Q: The target is a glycosyltransferase family 2 protein from Enterobacterales: MKKISIIIPVYNVEKYIEECITSLLSQSYHNYEIIIVNDDTQDASIDKIRYLIDCNSNIKLVEKENGGLSSARNFGLKYATGEFITFVDSDDFIDKDFLKLMISAIGDADICSCGYKEVNEEGQFIRQRNNVFFATDDLFGKAIECINIIPNAWGKVYRKELFNDIKYPEGMLFEDYAVLYQLSYGKKIVFQDNALYNYRIRSGSIMRDFNNNIIDHKFIILNEIYNFLNKNKIYHKYKNNYSTAYIY

The starting design is a 65-residue minibinder: MEDIFDRFFRRVNKIYKEGIKKGVSYEKRLLAWNKIQPMVEELQRGEVTDEELDEFLEEIEELLE

This is the structural model for those sequences.
């Protein structure tokens, strides 16, 4: 039976974390571990779930100095023992059959991706977002463009070995975009038809706190993609995808 | 032989990276970015000569100096 490591970054989510963890513990698939990464939260996030941690031997709590989402994901990966990885954001929650349907769909592929539902702060359904790449076989090129592809780290199950040499960039915006093309290079991605992940839309969105360095972060990623394409001698094949990424 | 796309991105990436390293102001870096994007669109349409690219690169170098 295939084992899944669920990595949960935690920082300032006391309102939502109990719902998140409860959704993991209610899964219809049972061969998994939960790795909770406390990114030095100062609120009651961990206190709210202490009783769940204490009562469930498949939950591991690991502590780190505050370093942000990428840092927490990279840290949690070091403790993962499963053949497969999935990331769940601590203000979100997953459907009862998420693990079961994702592990069934992935088969011998490297990544399985599902659609998602947008929910409000109370967890009530707003709309559904499905995967849209049914008509193309060039998913690496689409990952570079990042148009009509779901770039998020969540809503996916990954073969753990993909992360042997790939890390999320720390201290940067767009960390999921920065990694997606690397994860997809030469790899098989399959899509689950169901929208199994619940993404919470919160008032006071995180986009309001962006600083004047947004352009530099995008440029750094684009420069890294350029270097990747040249190192692998595939720039000529993907130059149009790359130039399109510069425009959008 | 290096095609015009290759030359554009190799040169633009180098110039912009050096501008960041030198501590060129964010306002100048943003201005450069806003000039680069329309040029990429023209490049995709096949509307850029080697001479036009040379003039553009000189402009960006001066801006990020």
């Amino acid at each position: 039976m295939k084992k899944i490591s669920i990595i949960i970054p935690v920082y300032n989510v006391e309102k939502y974390i109990e719902e998140c963890i409860t959704s993991l513990l209610s899964q219809s698939y049972h061969n998994y571990e939960i790795i909770i990464v406390n990114d030095d939260t100062q609120d009651a996030s961990i206190d709210k779930i202490r009783y769940l941690i204490d009562c469930n031997s498949n939950i591991k709590l690991v502590e780190k100095e505050n370093g942000g989402l990428s840092s927490a994901r990279n840290f949690g990966l070091k403790y993962a023992t499963g053949e497969f990885i999935t990331f769940v954001d601590s203000d979100d929650f997953i459907d009862k059959d998420f693990l079961k349907l994702m592990i069934s769909a992935i088969g011998d592929a490297d990544i399985c991706s599902c659609g998602y539902k947008e929910v409000n702060e109370e967890g009530q359904f707003i709309r559904q977002r499905n995967n849209v790449f049914f008509a193309t076989d060039d998913l690496f090129g689409k990952a570079i463009e990042c148009i009509n592809i779901i770039p998020n780290a969540w809503g996916k199950v990954y073969r753990k070995e993909l992360f042997n040499d790939i890390k999320y960039p720390e201290g940067m915006l767009f960390e999921d975009y920065a990694v997606l093309y690397q994860l997809s290079y030469g790899k098989k991605i399959v899509f689950q038809d169901n929208a199994l992940y619940n993404y919470r839309i919160r008032s006071g969105s995180i986009m309001r706190d962006f600083n004047n360095n947004i352009i530099d972060h995008k440029f750094i990623i684009l420069n890294e993609i350029y270097n990747f394409l040249n190192k692998n001698k595939i720039y000529h094949k993907y130059k149009n995808n790359y130039s399109t990424a510069y425009i959008y | 032989m290096e095609d015009i796309f290759d030359r554009f991105f190799r040169r633009v990436n180098k110039i912009y990276k050096e501008g960041i390293k030198k501590g060129v102001s964010y306002e100048k870096r943003l201005l450069a970015w806003n000039k680069i994007q329309p040029m990429v669109e023209e490049l995709q349409r096949g509307e850029v000569t080697d001479e036009e690219l040379d003039e553009f690169l000189e402009e960006i170098e001066e801006l990020l100096e």

How does it sit?

A: All structures and outcomes here are computed estimates, not measurements. Two binder helices lie against a mostly helical site. Residues numbered above 200 are the target's, and the others named here are the binder's.

On helix 1, F9 rests among target Y226, Y242 and Y246, and N13 hydrogen-bonds to the latter two. On helix 2, W33 lies against I215, K218, F219, L222 and Y246. Binder Y16 and R29 both engage target D216. Each trial starts from the best design so far, the template.

Q: What do the replacements F5V, R10Y, I20M and Q44I do together?

A: They are predicted to be tolerated, and the template stays. On helix 1, V5 loses most of phenylalanine's contact with K239 and S243, Y10 only grazes Y226, as arginine does, and M20 trades F219 for I220. On helix 2, I44 cannot hydrogen-bond to S243 and T244. New polar contacts from binder D6 to Y235 and K239 may compensate.

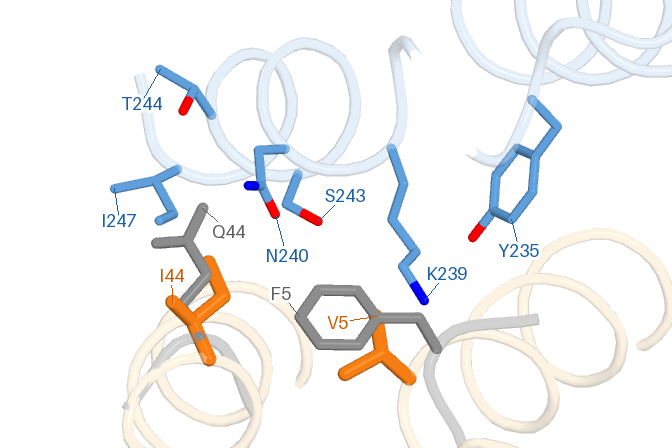
Q44I and F5V near target K239, S243 and T244, with old side chains gray, new ones orange and target residues blue. Here and below, any dashes link polar atoms that lie close in one sampled model; some don't hold up in repeat predictions, and the text doesn't count them.

Q: What about K17R, on helix 1?

A: The modelled interface is essentially unchanged, so K17 stays. Lysine leans on target F219, whereas arginine hydrogen-bonds to N223, apparently an even exchange.

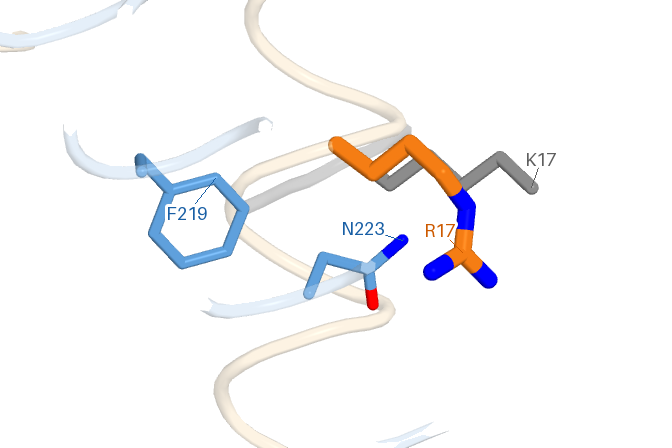
K17R beside target F219 and N223.

Q: And Y16W, next door?

A: The modelled interface deteriorates. Like tyrosine, tryptophan touches F219 and hydrogen-bonds to D216, and it also reaches I215. However, binder N13 and I20 lose F219 while V12 gains it, suggesting that the larger ring disturbs its neighbours' fit.

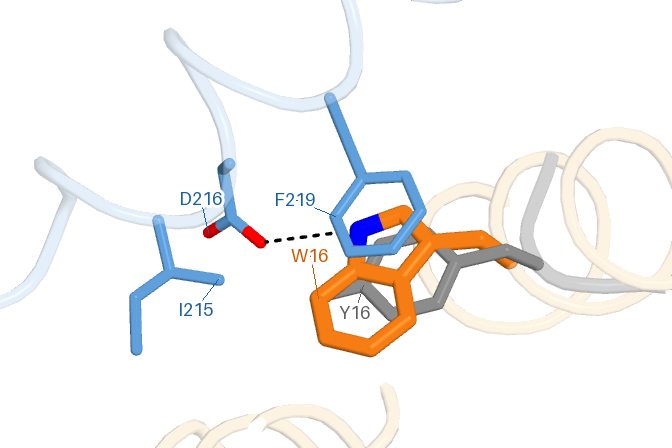
Y16W with target I215, D216 and F219.

Q: How does Q37D fare on helix 2?

A: It is predicted to be severely damaging. Glutamine hydrogen-bonds to the backbone of target Y246 and I247, which the shorter aspartate scarcely reaches. Aspartate also lacks a side-chain donor, and its negative charge may sit poorly near backbone carbonyls.

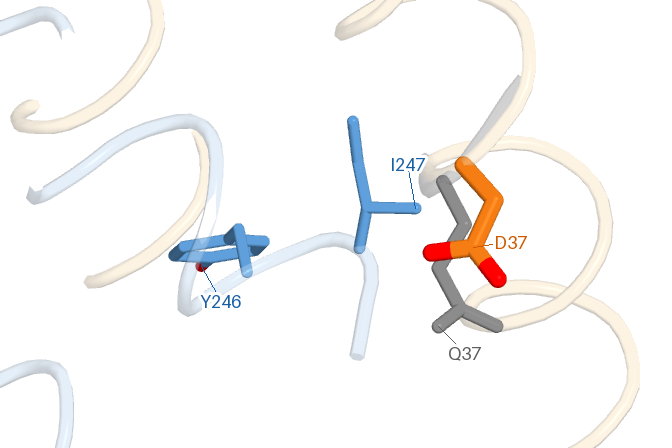
Q37D next to target Y246 and I247.

Q: What happens with N13F, Y16E, I36V and Q37E?

A: The modelled interface deteriorates sharply. The binder cannot be placed reliably, so there are no new contacts to read. In the template, N13, I36 and Q37 all meet Y246, and Y16 bonds to D216. Glutamate near that aspartate could be repelled, but no single replacement can be blamed.

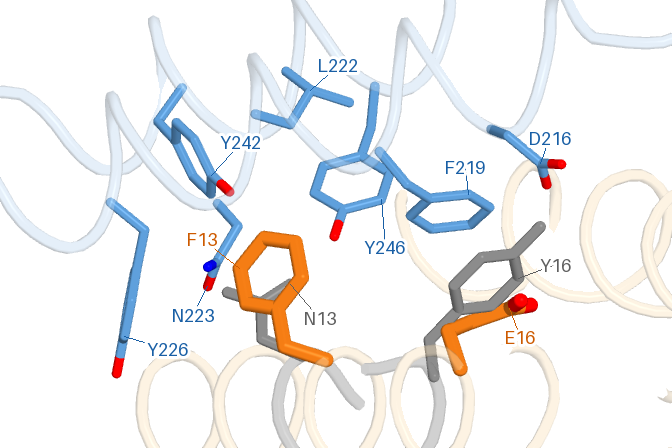
N13F and Y16E with target D216, F219, Y242 and Y246.

Q: And Y26Q, on helix 2?

A: This is predicted to be tolerated, without displacing the template. Tyrosine rests on the target loop residues N212 and N213; glutamine still touches the first and hydrogen-bonds to the second. This polar edge seems not to need a ring.

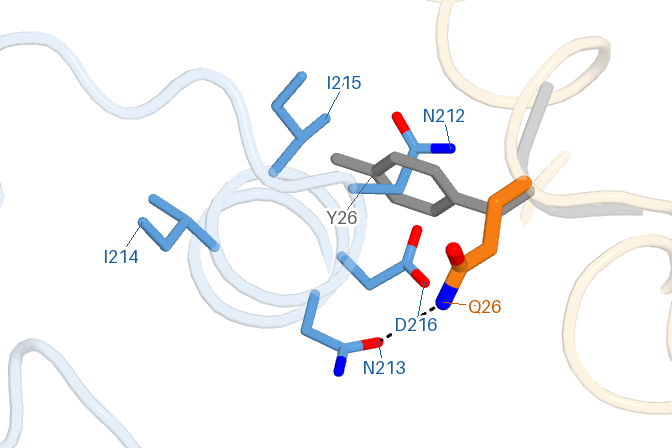
Y26Q beside target N212 and N213.

Q: What comes of F5D, Y16S, L30V and Q37T?

A: The modelled interface holds about level, and the template stays. S16 keeps F219 but loses the bond to D216, V30 withdraws from I215, and T37 touches I247 without glutamine's backbone bonds. Meanwhile, D5 adds a salt bridge to K239 and a hydrogen bond to Y235, possibly offsetting those losses. The hydrogen bonds at 16 and 37 thus appear dispensable in this combination.

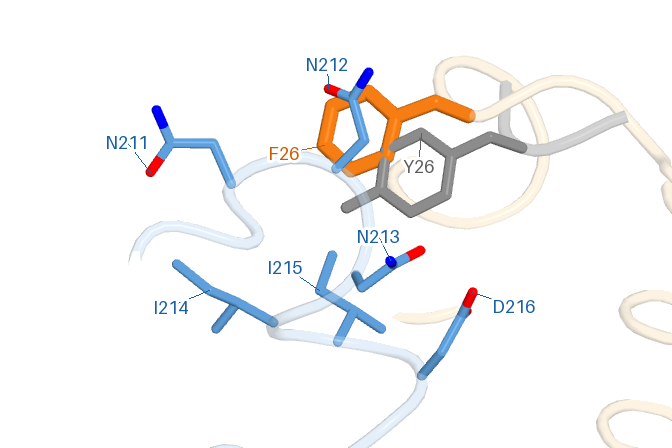
Y26F, from the trial discussed next, near target N212, N213 and I215.

Q: What about Y16I, Y26F, I36M and Q44E, which come just before that set in the trial order, on the same template?

A: They are predicted to be severely damaging, and no dependable binding arrangement emerges. Isoleucine cannot reproduce Y16's bond to D216, and glutamate brings charge to where Q44 meets S243 and T244. The template's contacts from Y26 to N212 and from I36 to Y246 may also shift, so the cause is unresolved.

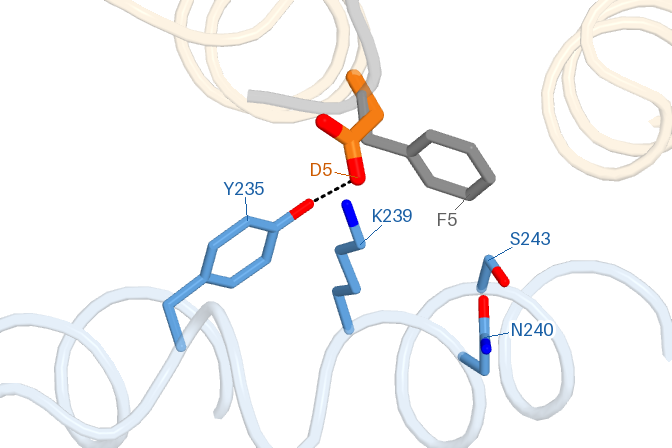
F5D, from the set containing Y16S, near target Y235 and K239.

Q: What does N13L do on helix 1?

A: It is predicted to be advantageous, and this design becomes the template. Leucine gives up asparagine's hydrogen bonds to Y242 and Y246, keeps F219 and adds L222, N223 and Y226. Filling this largely hydrophobic patch is probably worth more than the polar bonds.

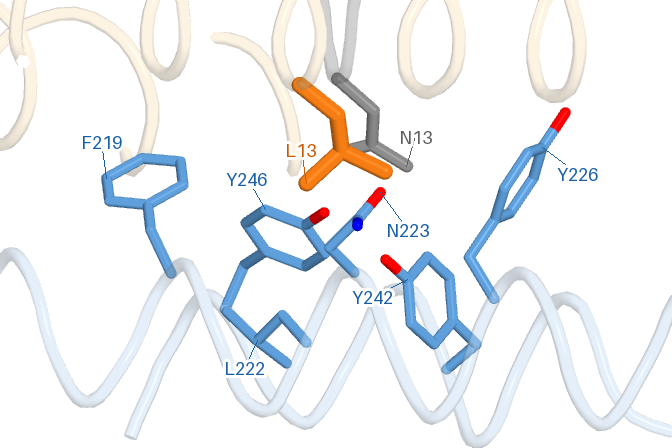
N13L among target F219, L222, N223 and Y226.

Q: And L13S, at the same position?

A: The modelled interface deteriorates greatly, so L13 stays. Serine hydrogen-bonds to N223 but loses leucine's contacts with F219, L222 and Y226. A small polar side chain presumably leaves the patch unfilled.

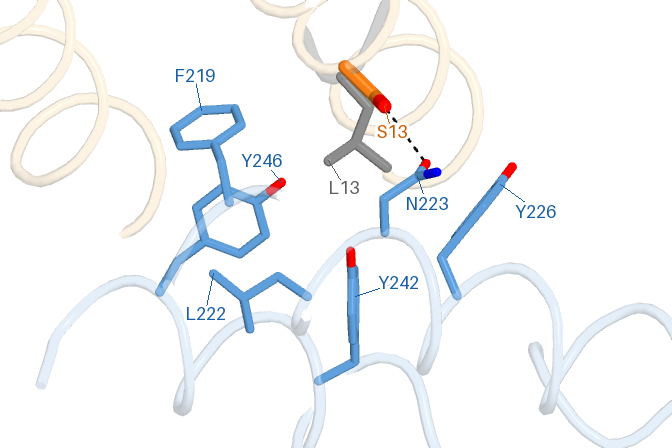
L13S among target F219, L222, N223 and Y226.

Q: How about R29N, on helix 2?

A: It is predicted to be tolerated but is not carried forward. The salt bridge to D216 becomes a hydrogen bond, and asparagine also touches I215. Binder Y16 and Q37 lose hydrogen bonds while F9, I20 and Q37 gain packing, so the changes may balance.

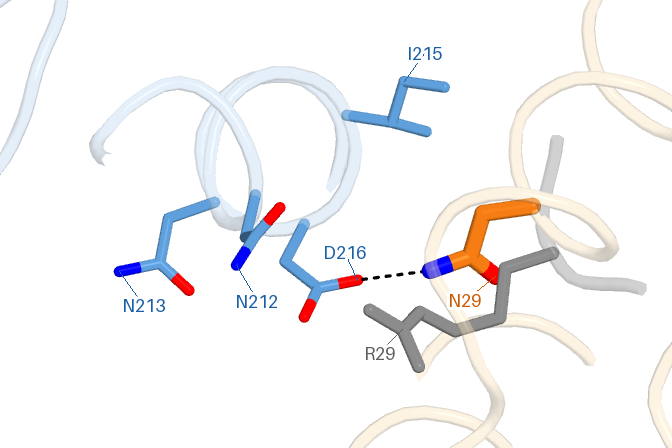
R29N near target I215 and D216.

Q: And R29P?

A: This replacement is predicted to be damaging. Proline touches N212 and leaves D216, which also loses its bond from binder Y16. Unlike arginine or asparagine, proline offers that aspartate no donor, and it may strain helix 2.

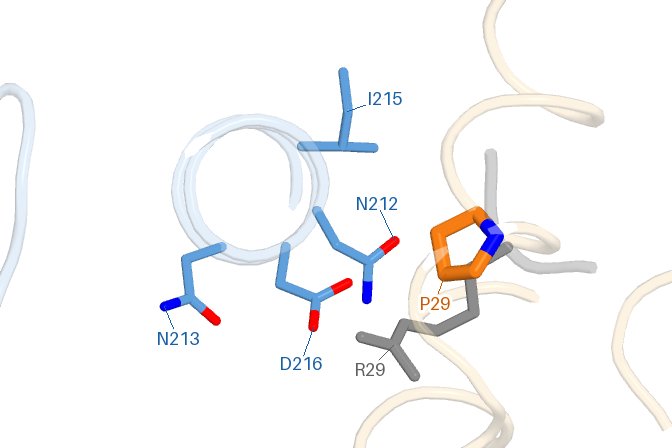
R29P near target N212 and D216.

Q: What follows from F5M, L30T, I36M and E41R?

A: The modelled interface improves, and all four enter the template. M5 reaches K239 as well as S243, where this template's phenylalanine meets only S243. T30 and R41 preserve contact with I215 and I247 respectively, while M36 keeps F219 but leaves Y246. Elsewhere, binder F9 gains Y235 and Q37 settles against I247. A better overall fit is plausible, but the trial cannot credit any one replacement.

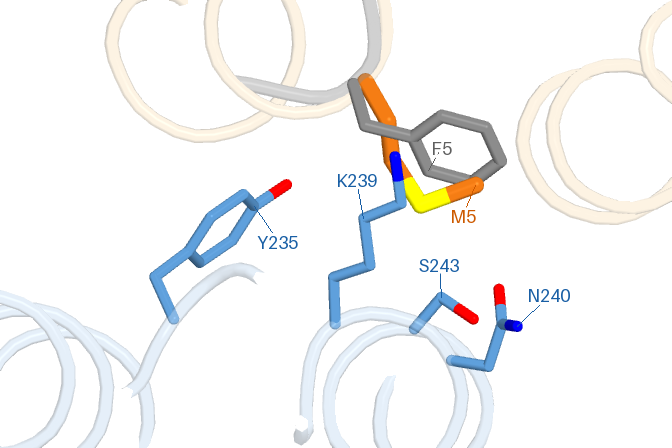
F5M beside target Y235, K239 and S243.

Q: What about D6E, F9H, L13F and Y26Q?

A: Together they are predicted to be highly damaging. E6 loses aspartate's hydrogen bonds to Y226 and Y235, the more polar H9 loses S243, and F13 trades Y226 for Y242 and Y246. Q26 bonds to the N212 backbone but leaves I215. Since Y26Q alone is tolerated on an earlier template, the helix 1 replacements are likelier causes.

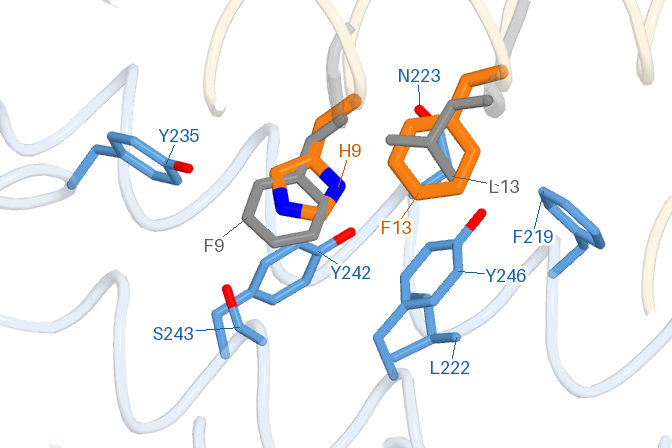
F9H and L13F with target F219, Y235, Y242 and Y246.

Q: And Y16V, R29M, M36W and Q44T?

A: The modelled interface deteriorates steeply, leaving the binder's placement uncertain. Valine and methionine cannot supply the polar bonds that Y16 and R29 make to D216, tryptophan might crowd F219, and threonine may fall short of S243 and T244. Without reliable contacts, these remain guesses.

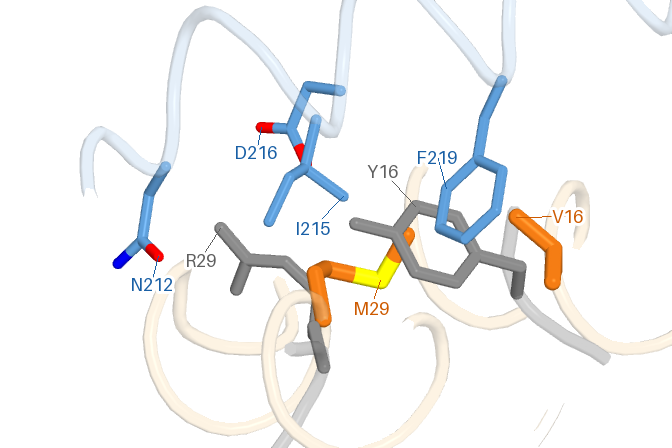
Y16V and R29M near target I215, D216 and F219.

Q: Which design is best overall?

A: The one carrying F5M, N13L, L30T, I36M and E41R: MEDIMDRFFRRVLKIYKEGIKKGVSYEKRTLAWNKMQPMVRELQRGEVTDEELDEFLEEIEELLE

Its interface is confidently modelled and predicted to be far better than the starting one.

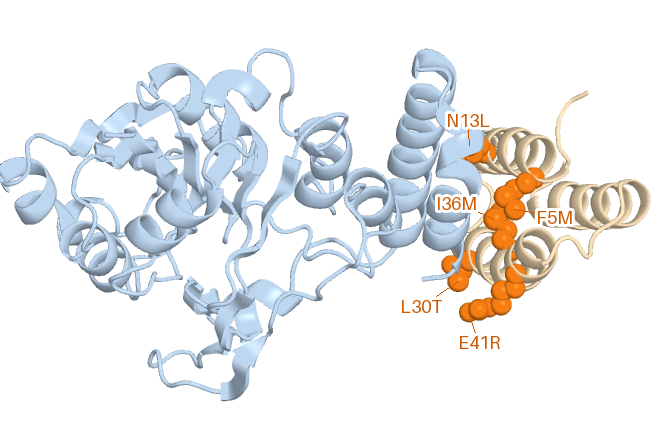
The whole final complex, with the target pale blue, the binder pale orange and side chains that differ from the start as orange spheres.

Q: What does this target want from a binder?

A: The predictions favor a hydrophobic centre over target F219, L222, Y226 and Y246. Leucine at binder position 13 has the clearest support. Aromatic F9 and W33, with V40, also make broad contact, though none is tested alone.

Around that centre, they favor a hydrogen-bond donor for D216, such as arginine or asparagine at 29, along with tyrosine at 16 and glutamine at 37. D6 and Q44 supply further polar contacts, while positions 5, 17 and 26 accept some variety.

They argue against serine at 13, tryptophan at 16, proline at 29 and aspartate at 37 and, less certainly, against phenylalanine at 13 or removing both of D216's polar partners at once.